Stepwise changes to a minibinder against a lipocalin-family protein

The target is a lipocalin/cytosolic fatty-acid binding domain-containing protein.

Target sequence: MKKIMLFLLSLMCLGGCADEPVTVDNTTVRQLDLKRFMGRWYEIARYDHKFERGMTNVTATYTLLDNGRIDVVNEGLKDGKRKTANGKGKLPDASEPGKLKVAFFLWFYADYYVLDIAPDYSYALVGSSSDKYLWIMSRTKALPQSVLTGLLDNLRRRGYDTTKLIWVRQ

Starting binder sequence: PFPYLPKLPGMTPEEVAILILIGLPILRIQYKKAIRDSGGDPEKIKEITEDYEQKKETALNLLDYYIEKAKEEQ

This is the structural model for those sequences.
């Protein structure tokens, strides 16, 4: 079992690991205090995608473990039912502190890019290695309009289409 | 929750679907081991079972996506 798994993982890298070029500026933060980033985040807005479609009251809770791994608990409501996704996160390269990876099933990791973080860690912009995913996250269920205006201006300068954002009921 | 598409460079949708199918029995083996190691504690069994069911749901949703993507590319 371990030998077959290692062989399959090596095959996944051999076939050309080049990423498709992105059309947005998804440059990540140059500094991030990972301990301060932990805790609960409310999802204020998202680019809608299959796995979150129809969801409200969406939160993500991150806990840093002693071994450096991150426990991830995402919660939301869909059709009146509480949904929970348990996952794991990691920071694979300490020199790129805003480029995390998260997985909700075994070793199937997705890119988690911290694009912006408030000086007091009260809000964050999160994307991925593509232009298909975008989240506005907050420590509180709502953000002041002036903060939202600044965040939307930041996203537009990066090339993100802010008209695609779904505003999440909390 | 926001599970989203994993980054699997150089793989076709069919190859990703096959890896997910291989992963489901691995997840079940891990679940059975965790249940055995729980010592029959009802609270641990509940937590382990809920976690397994949610991970299985995530895997099945990913599988559905990659099967549909493979059909579109045929």
């Amino acid at each position: 079992m371990k030998k077959i798994m290692l062989f399959l993982l090596s095959l996944m890298c051999l076939g050309g690991c080049a990423d498709e070029p992105v059309t947005v500026d998804n440059t990540t933060v140059r500094q991030l205090d990972l301990k301060r980033f932990m805790g609960r985040w409310y999802e204020i807005a998202r680019y809608d995608h299959k796995f979150e479609r129809g969801m409200t009251n969406v939160t993500a809770t991150y806990t840093l473990l002693d071994n450096g791994r991150i426990d991830v608990v995402n919660e939301g409501l869909k059709d009146g039912k509480r949904k929970t996704a348990n996952g794991k996160g990691k920071l694979p390269d300490a020199s790129e502190p805003g480029k995390l990876k998260v997985a909700f099933f075994l070793w199937f990791y997705a890119d988690y890019y911290v694009l912006d973080i408030a000086p007091d860690y009260s809000y964050a912009l999160v994307g991925s290695s593509s232009d298909k995913y975008l989240w506005i996250m907050s420590r509180t269920k709502a953000l002041p309009q002036s903060v939202l205006t600044g965040l939307l201006d930041n996203l537009r300068r990066r090339g993100y289409d802010t008209t695609k954002l779904i505003w999440v009921r909390q | 929750p926001f599970p989203y598409l994993p980054k699997l460079p150089g793989m076709t949708p069919e190859e990703v679907a096959i890896l997910i199918l291989i992963g489901l029995p691995i997840l079940r083996i891990q679940y059975k081991k965790a249940i055995r190691d729980s010592g029959g504690d009802p609270e641990k069994i509940k937590e382990i079972t809920e976690d397994y069911e949610q991970k299985k749901e995530t895997a099945l949703n990913l599988l559905d996506y990659y099967i549909e993507k493979a059909k579109e590319e045929q």

All structures and binding effects described here come from computation, not from measurement.

The first mutant changes binder leucine 8 to glycine, and its predicted affinity declines. Leu8, in the binder's N-terminal loop, packs against target Phe108, whereas the mutant has no reliable modelled pose. Glycine probably both removes a hydrophobic contact and loosens the loop. The starting design remains the current lead.

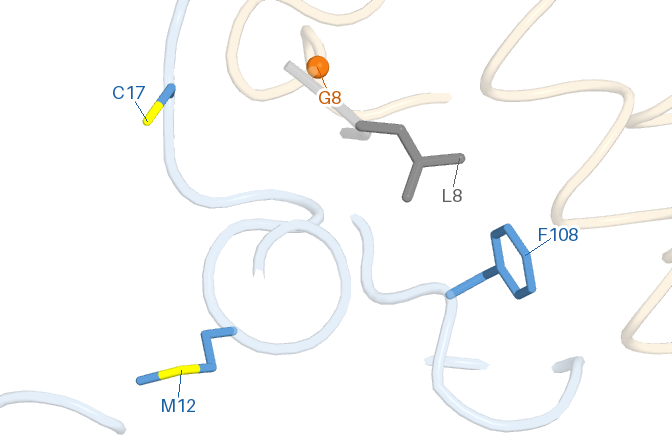
Leucine 8 to glycine near target Met12, Cys17 and Phe108, with the old side chain gray, the new one orange and target residues blue. Here and below, any dashes link polar atoms that lie close in one sampled model; the discussion ignores those that don't recur across predictions.

Changing proline 1 to valine and leucine 8 to lysine is a probable impairment. Val1 reaches target Tyr112, Trp135 and Met137, but Lys8 finds no lasting partner, and the backbone hydrogen bond from binder Lys7 to target Tyr109 disappears. As with glycine, losing a hydrophobic side chain beside target Phe108 may be the cost.

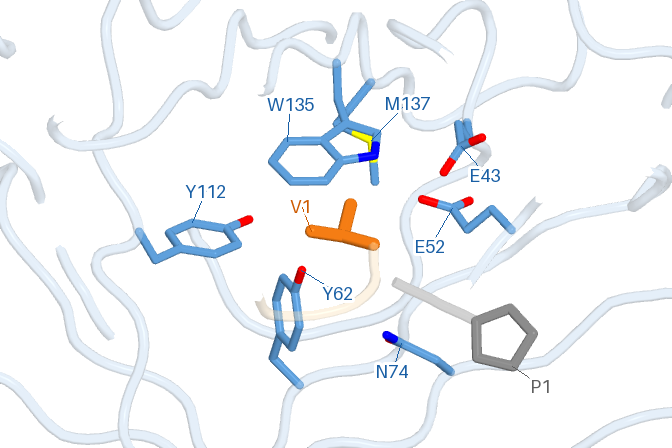
Proline 1 to valine near target Asn74, Tyr112 and Trp135, with the old binder laid onto the new pose.

The alanine 59 to glycine mutant is predicted to bind better and becomes the current lead. Ala59, in the binder's second helix, rests on target Phe105. Glycine hardly reaches that ring, but binder Ile20 and Leu24 now meet it, and Leu27 gains target Leu106. Removing one methyl group seems to let the target loop settle against the first helix.

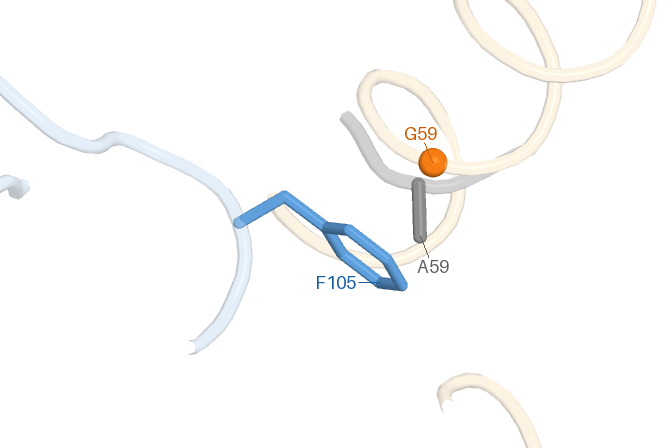
Alanine 59 to glycine beside target Phe105.

If we change phenylalanine 2 to tryptophan and leucine 19 to alanine, we expect steady binding. The larger ring keeps target Glu52, Asn74 and Ala85 and adds neighbours including Phe51, Met55 and Lys83, while Ala19 still touches target Phe108. The extra contacts bring no clear gain, and the current lead stays.

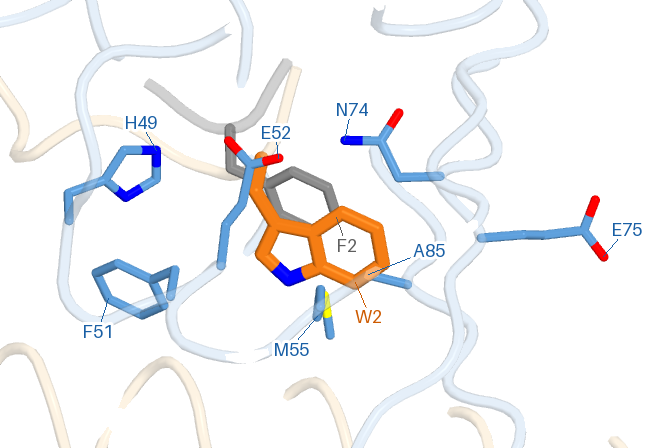
Phenylalanine 2 to tryptophan among target Phe51, Glu52, Met55 and Asn74.

For the mutant with proline 1 to isoleucine, leucine 24 to methionine and glycine 59 to alanine, computed affinity falls. Ile1 adds contacts with target Glu43 and Val126. However, Ala59 returns to target Phe105, Met24 only grazes it, and binder Leu62 and Leu27 lose target Phe105 and Leu106, respectively. This fits a need for room at position 59, although the three changes are not separated.

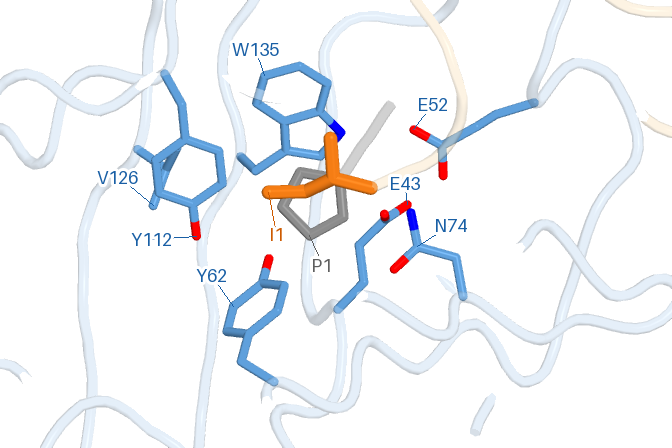
Proline 1 to isoleucine near target Glu43, Tyr112, Val126 and Trp135.

Leucine 19 to alanine on its own is a probable wash and is not kept. Both side chains touch target Phe108 from the first helix, so leucine's extra carbons appear dispensable. This also suggests that the alanine was not hiding a benefit of Trp2 earlier.

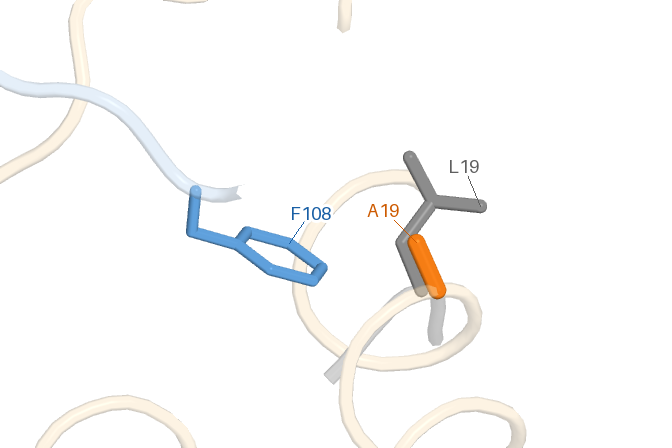
Leucine 19 to alanine beside target Phe108.

The mutant combining leucine 8 to phenylalanine, glutamine 30 to methionine and leucine 62 to tyrosine is a keeper, with stronger predicted binding. Phe8 retains target Phe108, Tyr62 retains target Phe51 and Phe105, and Met30 only brushes the target. Binder Pro6 gains target Tyr109, and binder Lys55 bonds to the backbone of target Asn86. Aromatic rings plausibly suit these aromatic partners, but no single change can take the credit. All three enter the current lead.

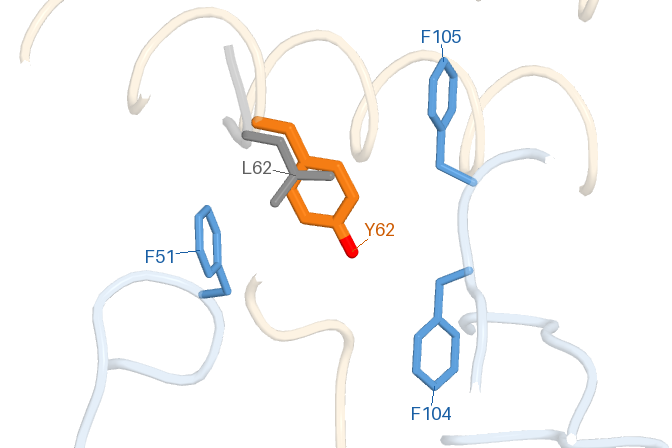
Leucine 62 to tyrosine near target Phe51, Phe104 and Phe105.

If we introduce proline 1 to alanine, proline 6 to aspartate and leucine 24 to glutamate, we predict far looser binding. The original residues pack against target Tyr112 and Trp135, Phe108 and Tyr109, and Phe105, respectively; the mutant yields no dependable pose. Two negative charges facing aromatic surfaces are a likely cause, since burying a charge without a partner is costly.

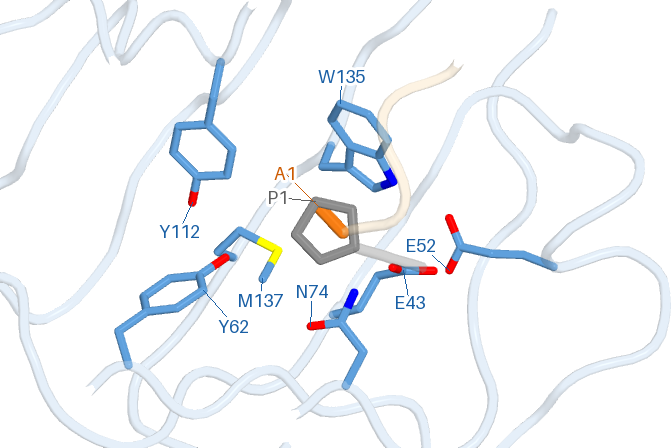
Proline 1 to alanine near target Asn74, Tyr112 and Trp135.

With leucine 5 to phenylalanine and glutamine 54 to lysine, modelled affinity declines. Phe5 keeps target Phe51 and adds Lys50, while Lys54 trades target Ala85 and the Asn86 backbone for Thr84. Binder Lys7 and Lys55 also lose their hydrogen bonds to the target backbone. These losses may outweigh the new packing.

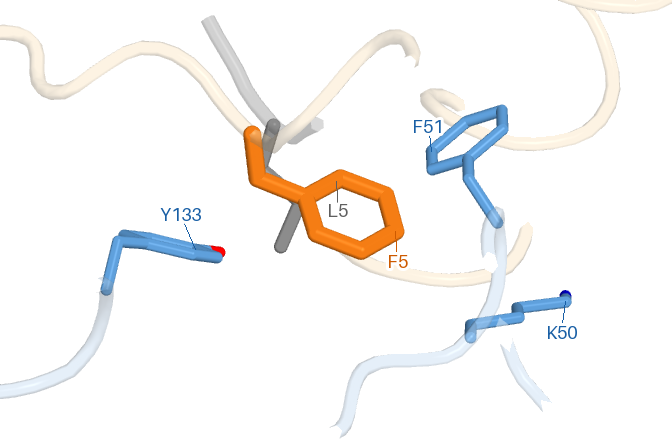
Leucine 5 to phenylalanine near target Lys50, Phe51 and Tyr133.

Proline 6 to leucine is a likely setback. Leucine keeps target Phe108 but misses Tyr109, and binder Pro3 slips off target Ala85 and Phe104. Proline's ring restricts the backbone, so it probably shapes this loop in a way that hydrophobicity alone cannot.

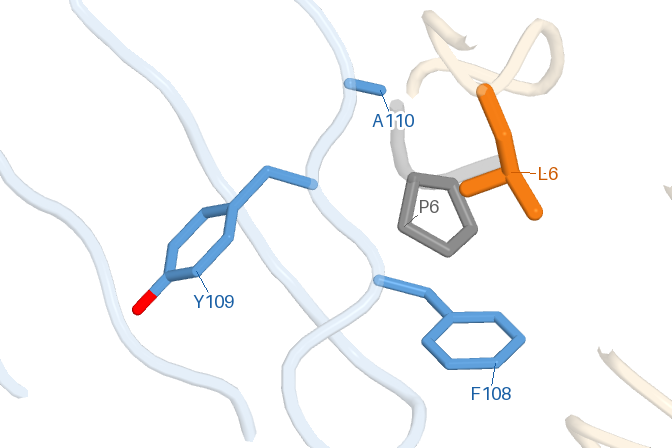
Proline 6 to leucine near target Phe108, Tyr109 and Ala110.

The asparagine 61 to glutamate mutant gives no predicted gain or loss, and the current lead stands. Both residues lie against target Phe51 from the second helix. The charge is presumably tolerated because it can remain in water.

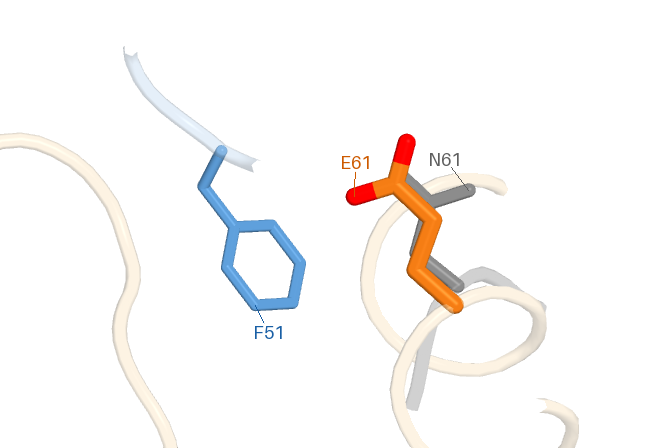
Asparagine 61 to glutamate beside target Phe51.

If we change tyrosine 4 to serine and threonine 58 to isoleucine, we expect much weaker binding. Tyr4 nestles among target Val102, Ala110, Asp111, Tyr133 and Trp135 and hydrogen-bonds to the Asp111 backbone. Serine keeps that bond but packs only against Tyr133, while position 58 shifts from target Phe104 to Phe51. An emptied pocket is a plausible explanation, though the second change may contribute.

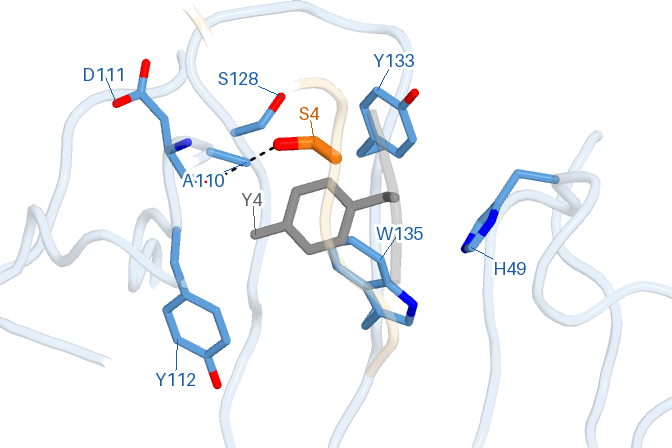
Tyrosine 4 to serine near target Ala110, Asp111, Tyr133 and Trp135.

For proline 1 to methionine, tyrosine 4 to proline and leucine 19 to isoleucine together, predicted affinity drops. Met1 adds target Glu43 and Val126, and Ile19 stays on target Phe108. Pro4 preserves most of tyrosine's packing partners but loses target Asp111 and its hydrogen bond. Taken with the serine result, this suggests that position 4 needs both bulk and that bond.

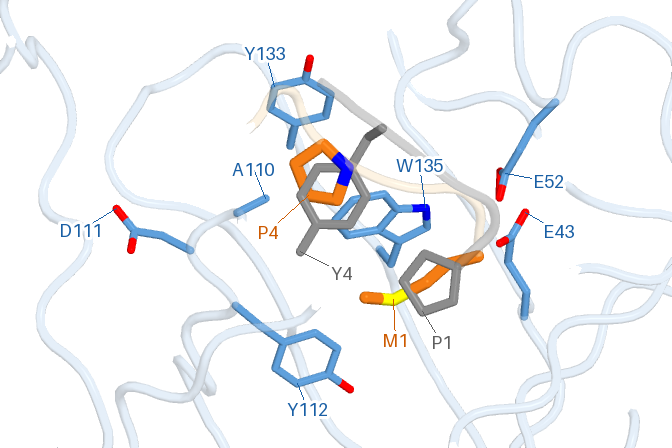
Proline 1 to methionine and tyrosine 4 to proline near target Glu43, Asp111, Tyr112 and Trp135.

Phenylalanine 2 to tryptophan with leucine 27 to phenylalanine is predicted to be a severe impairment. Trp2 gains a hydrogen bond to the backbone of target Phe51, and Phe27 touches target Phe105 and Leu106 just as leucine does. The contacts do not explain the loss. Since Trp2 was tolerated before, crowding at position 27 is the likelier suspect.

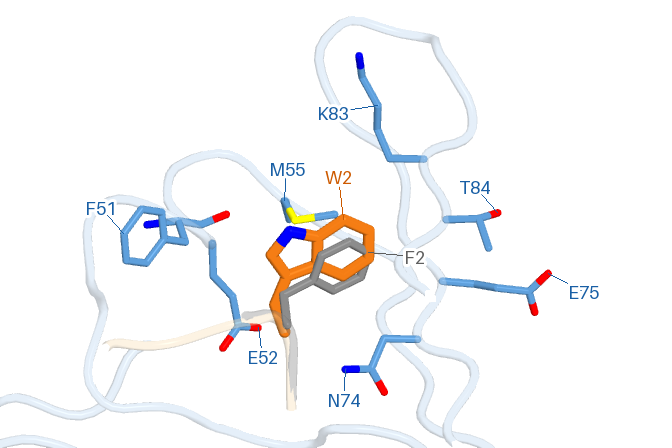
Phenylalanine 2 to tryptophan among target Phe51, Glu52, Met55 and Lys83.

The mutant with glycine 10 to serine and lysine 55 to arginine is computed to be neither better nor worse, so neither change is kept. Position 10 has no lasting target contact either way. Arginine preserves the positive charge and the bond to the backbone of target Asn86, and its added packing there seems to matter little.

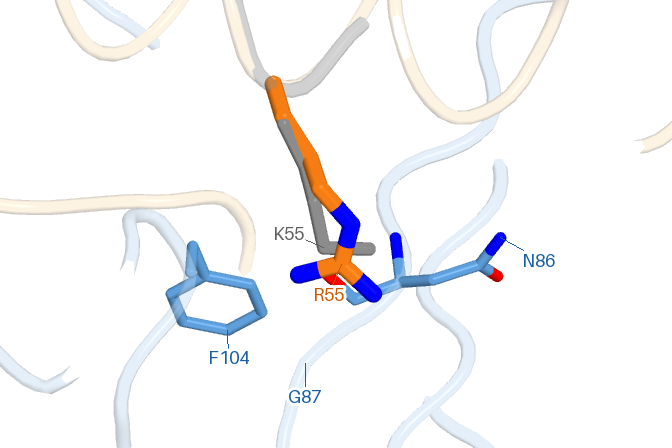
Lysine 55 to arginine near target Asn86, Gly87 and Phe104.

If we introduce phenylalanine 2 to methionine and phenylalanine 8 to leucine, we predict sharply looser binding. Phe2 sits among target Glu52, Met55, Val58, Asn74, Glu75, Lys83 and Ala85, of which methionine keeps only Glu52. Leu8 moves from target Phe108 to Met12. Leucine served at position 8 in earlier leads, which points tentatively to the missing ring at position 2.

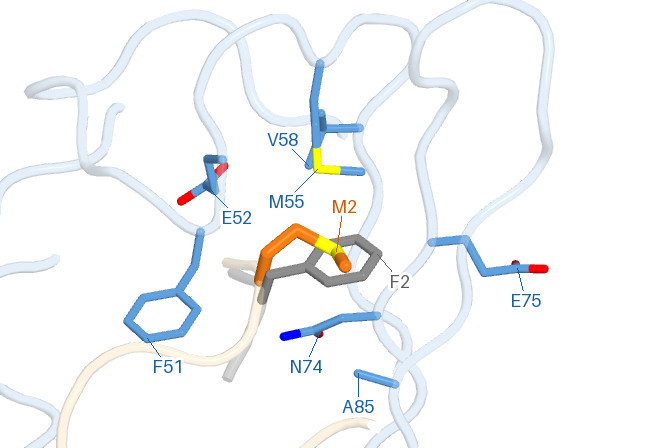
Phenylalanine 2 to methionine near target Glu52, Met55, Val58 and Asn74.

For phenylalanine 2 to tryptophan with lysine 56 to leucine, predicted affinity improves, and both changes join the current lead. Trp2 again adds packing against target Phe51 and Thr84 and bonds to the Phe51 backbone, as its ring NH allows. Binder Glu57 forms a salt bridge with target Lys83. Neither residue at position 56 holds a target contact, so any effect there is probably indirect, perhaps through the second helix. Given tryptophan's mixed results, the gain belongs to the pair.

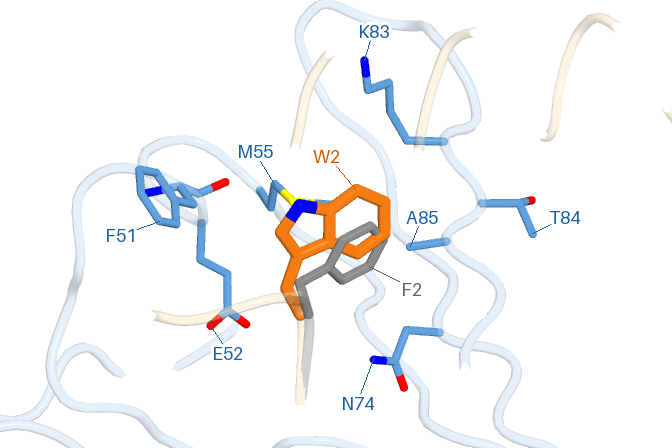
Phenylalanine 2 to tryptophan among target Phe51, Glu52, Lys83 and Thr84.

Combining leucine 19 to methionine, aspartate 51 to serine and glutamate 57 to aspartate is a probable major impairment. Met19 only skims target Phe108, Ser51 loses the hydrogen bond to target Asn86, and the shorter Asp57 no longer reaches target Lys83. Binder Gln54 replaces Lys55 at the target Asn86 backbone. Since position 19 tolerated alanine, the lost polar links are the more likely cause.

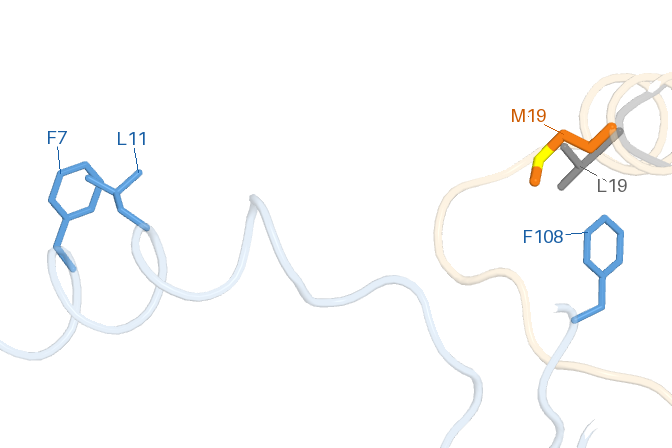
Leucine 19 to methionine near target Phe7, Leu11 and Phe108.

The best design overall carries Trp2, Phe8, Met30, Leu56, Gly59 and Tyr62. It is predicted to bind far better than the starting design, with a confidently modelled interface.

Final binder sequence: PWPYLPKFPGMTPEEVAILILIGLPILRIMYKKAIRDSGGDPEKIKEITEDYEQKLETGLNYLDYYIEKAKEEQ

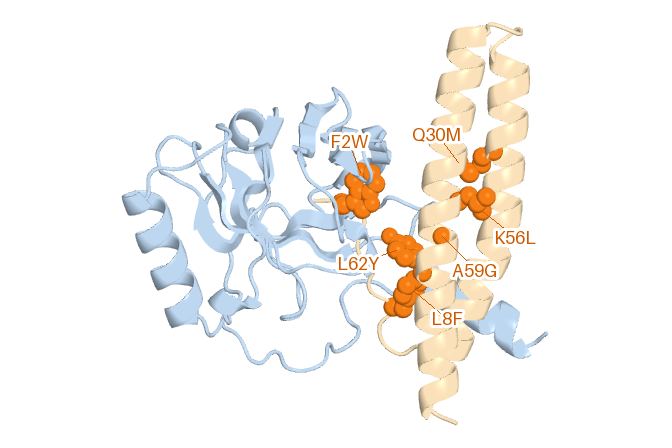
The final complex, with the target pale blue, the binder pale orange and side chains that differ from the start as orange spheres.

Against this target, the predictions favor an N-terminal loop anchored by rings: a large aromatic at binder position 2, tyrosine at 4 for both packing and a hydrogen bond, proline at 6, and a sizeable hydrophobic residue at 8 facing target Phe108. Around target Phe105 and Leu106, they favor leucines at binder positions 24 and 27 and the space left by glycine at 59, with Tyr62 spanning target Phe51 and Phe105. Along the target's strands, they favor keeping binder Asp51 and lysine or arginine at 55 for target Asn86, and binder Glu57 for target Lys83.

Binder positions 10, 19 and 61 tolerate some variation. The predictions argue against charges at 6, 8 and 24, smaller residues at 2 and 4, extra bulk at 27 and 59, and shorter polar side chains at 51 and 57, although most of these warnings rest on changes made in combination.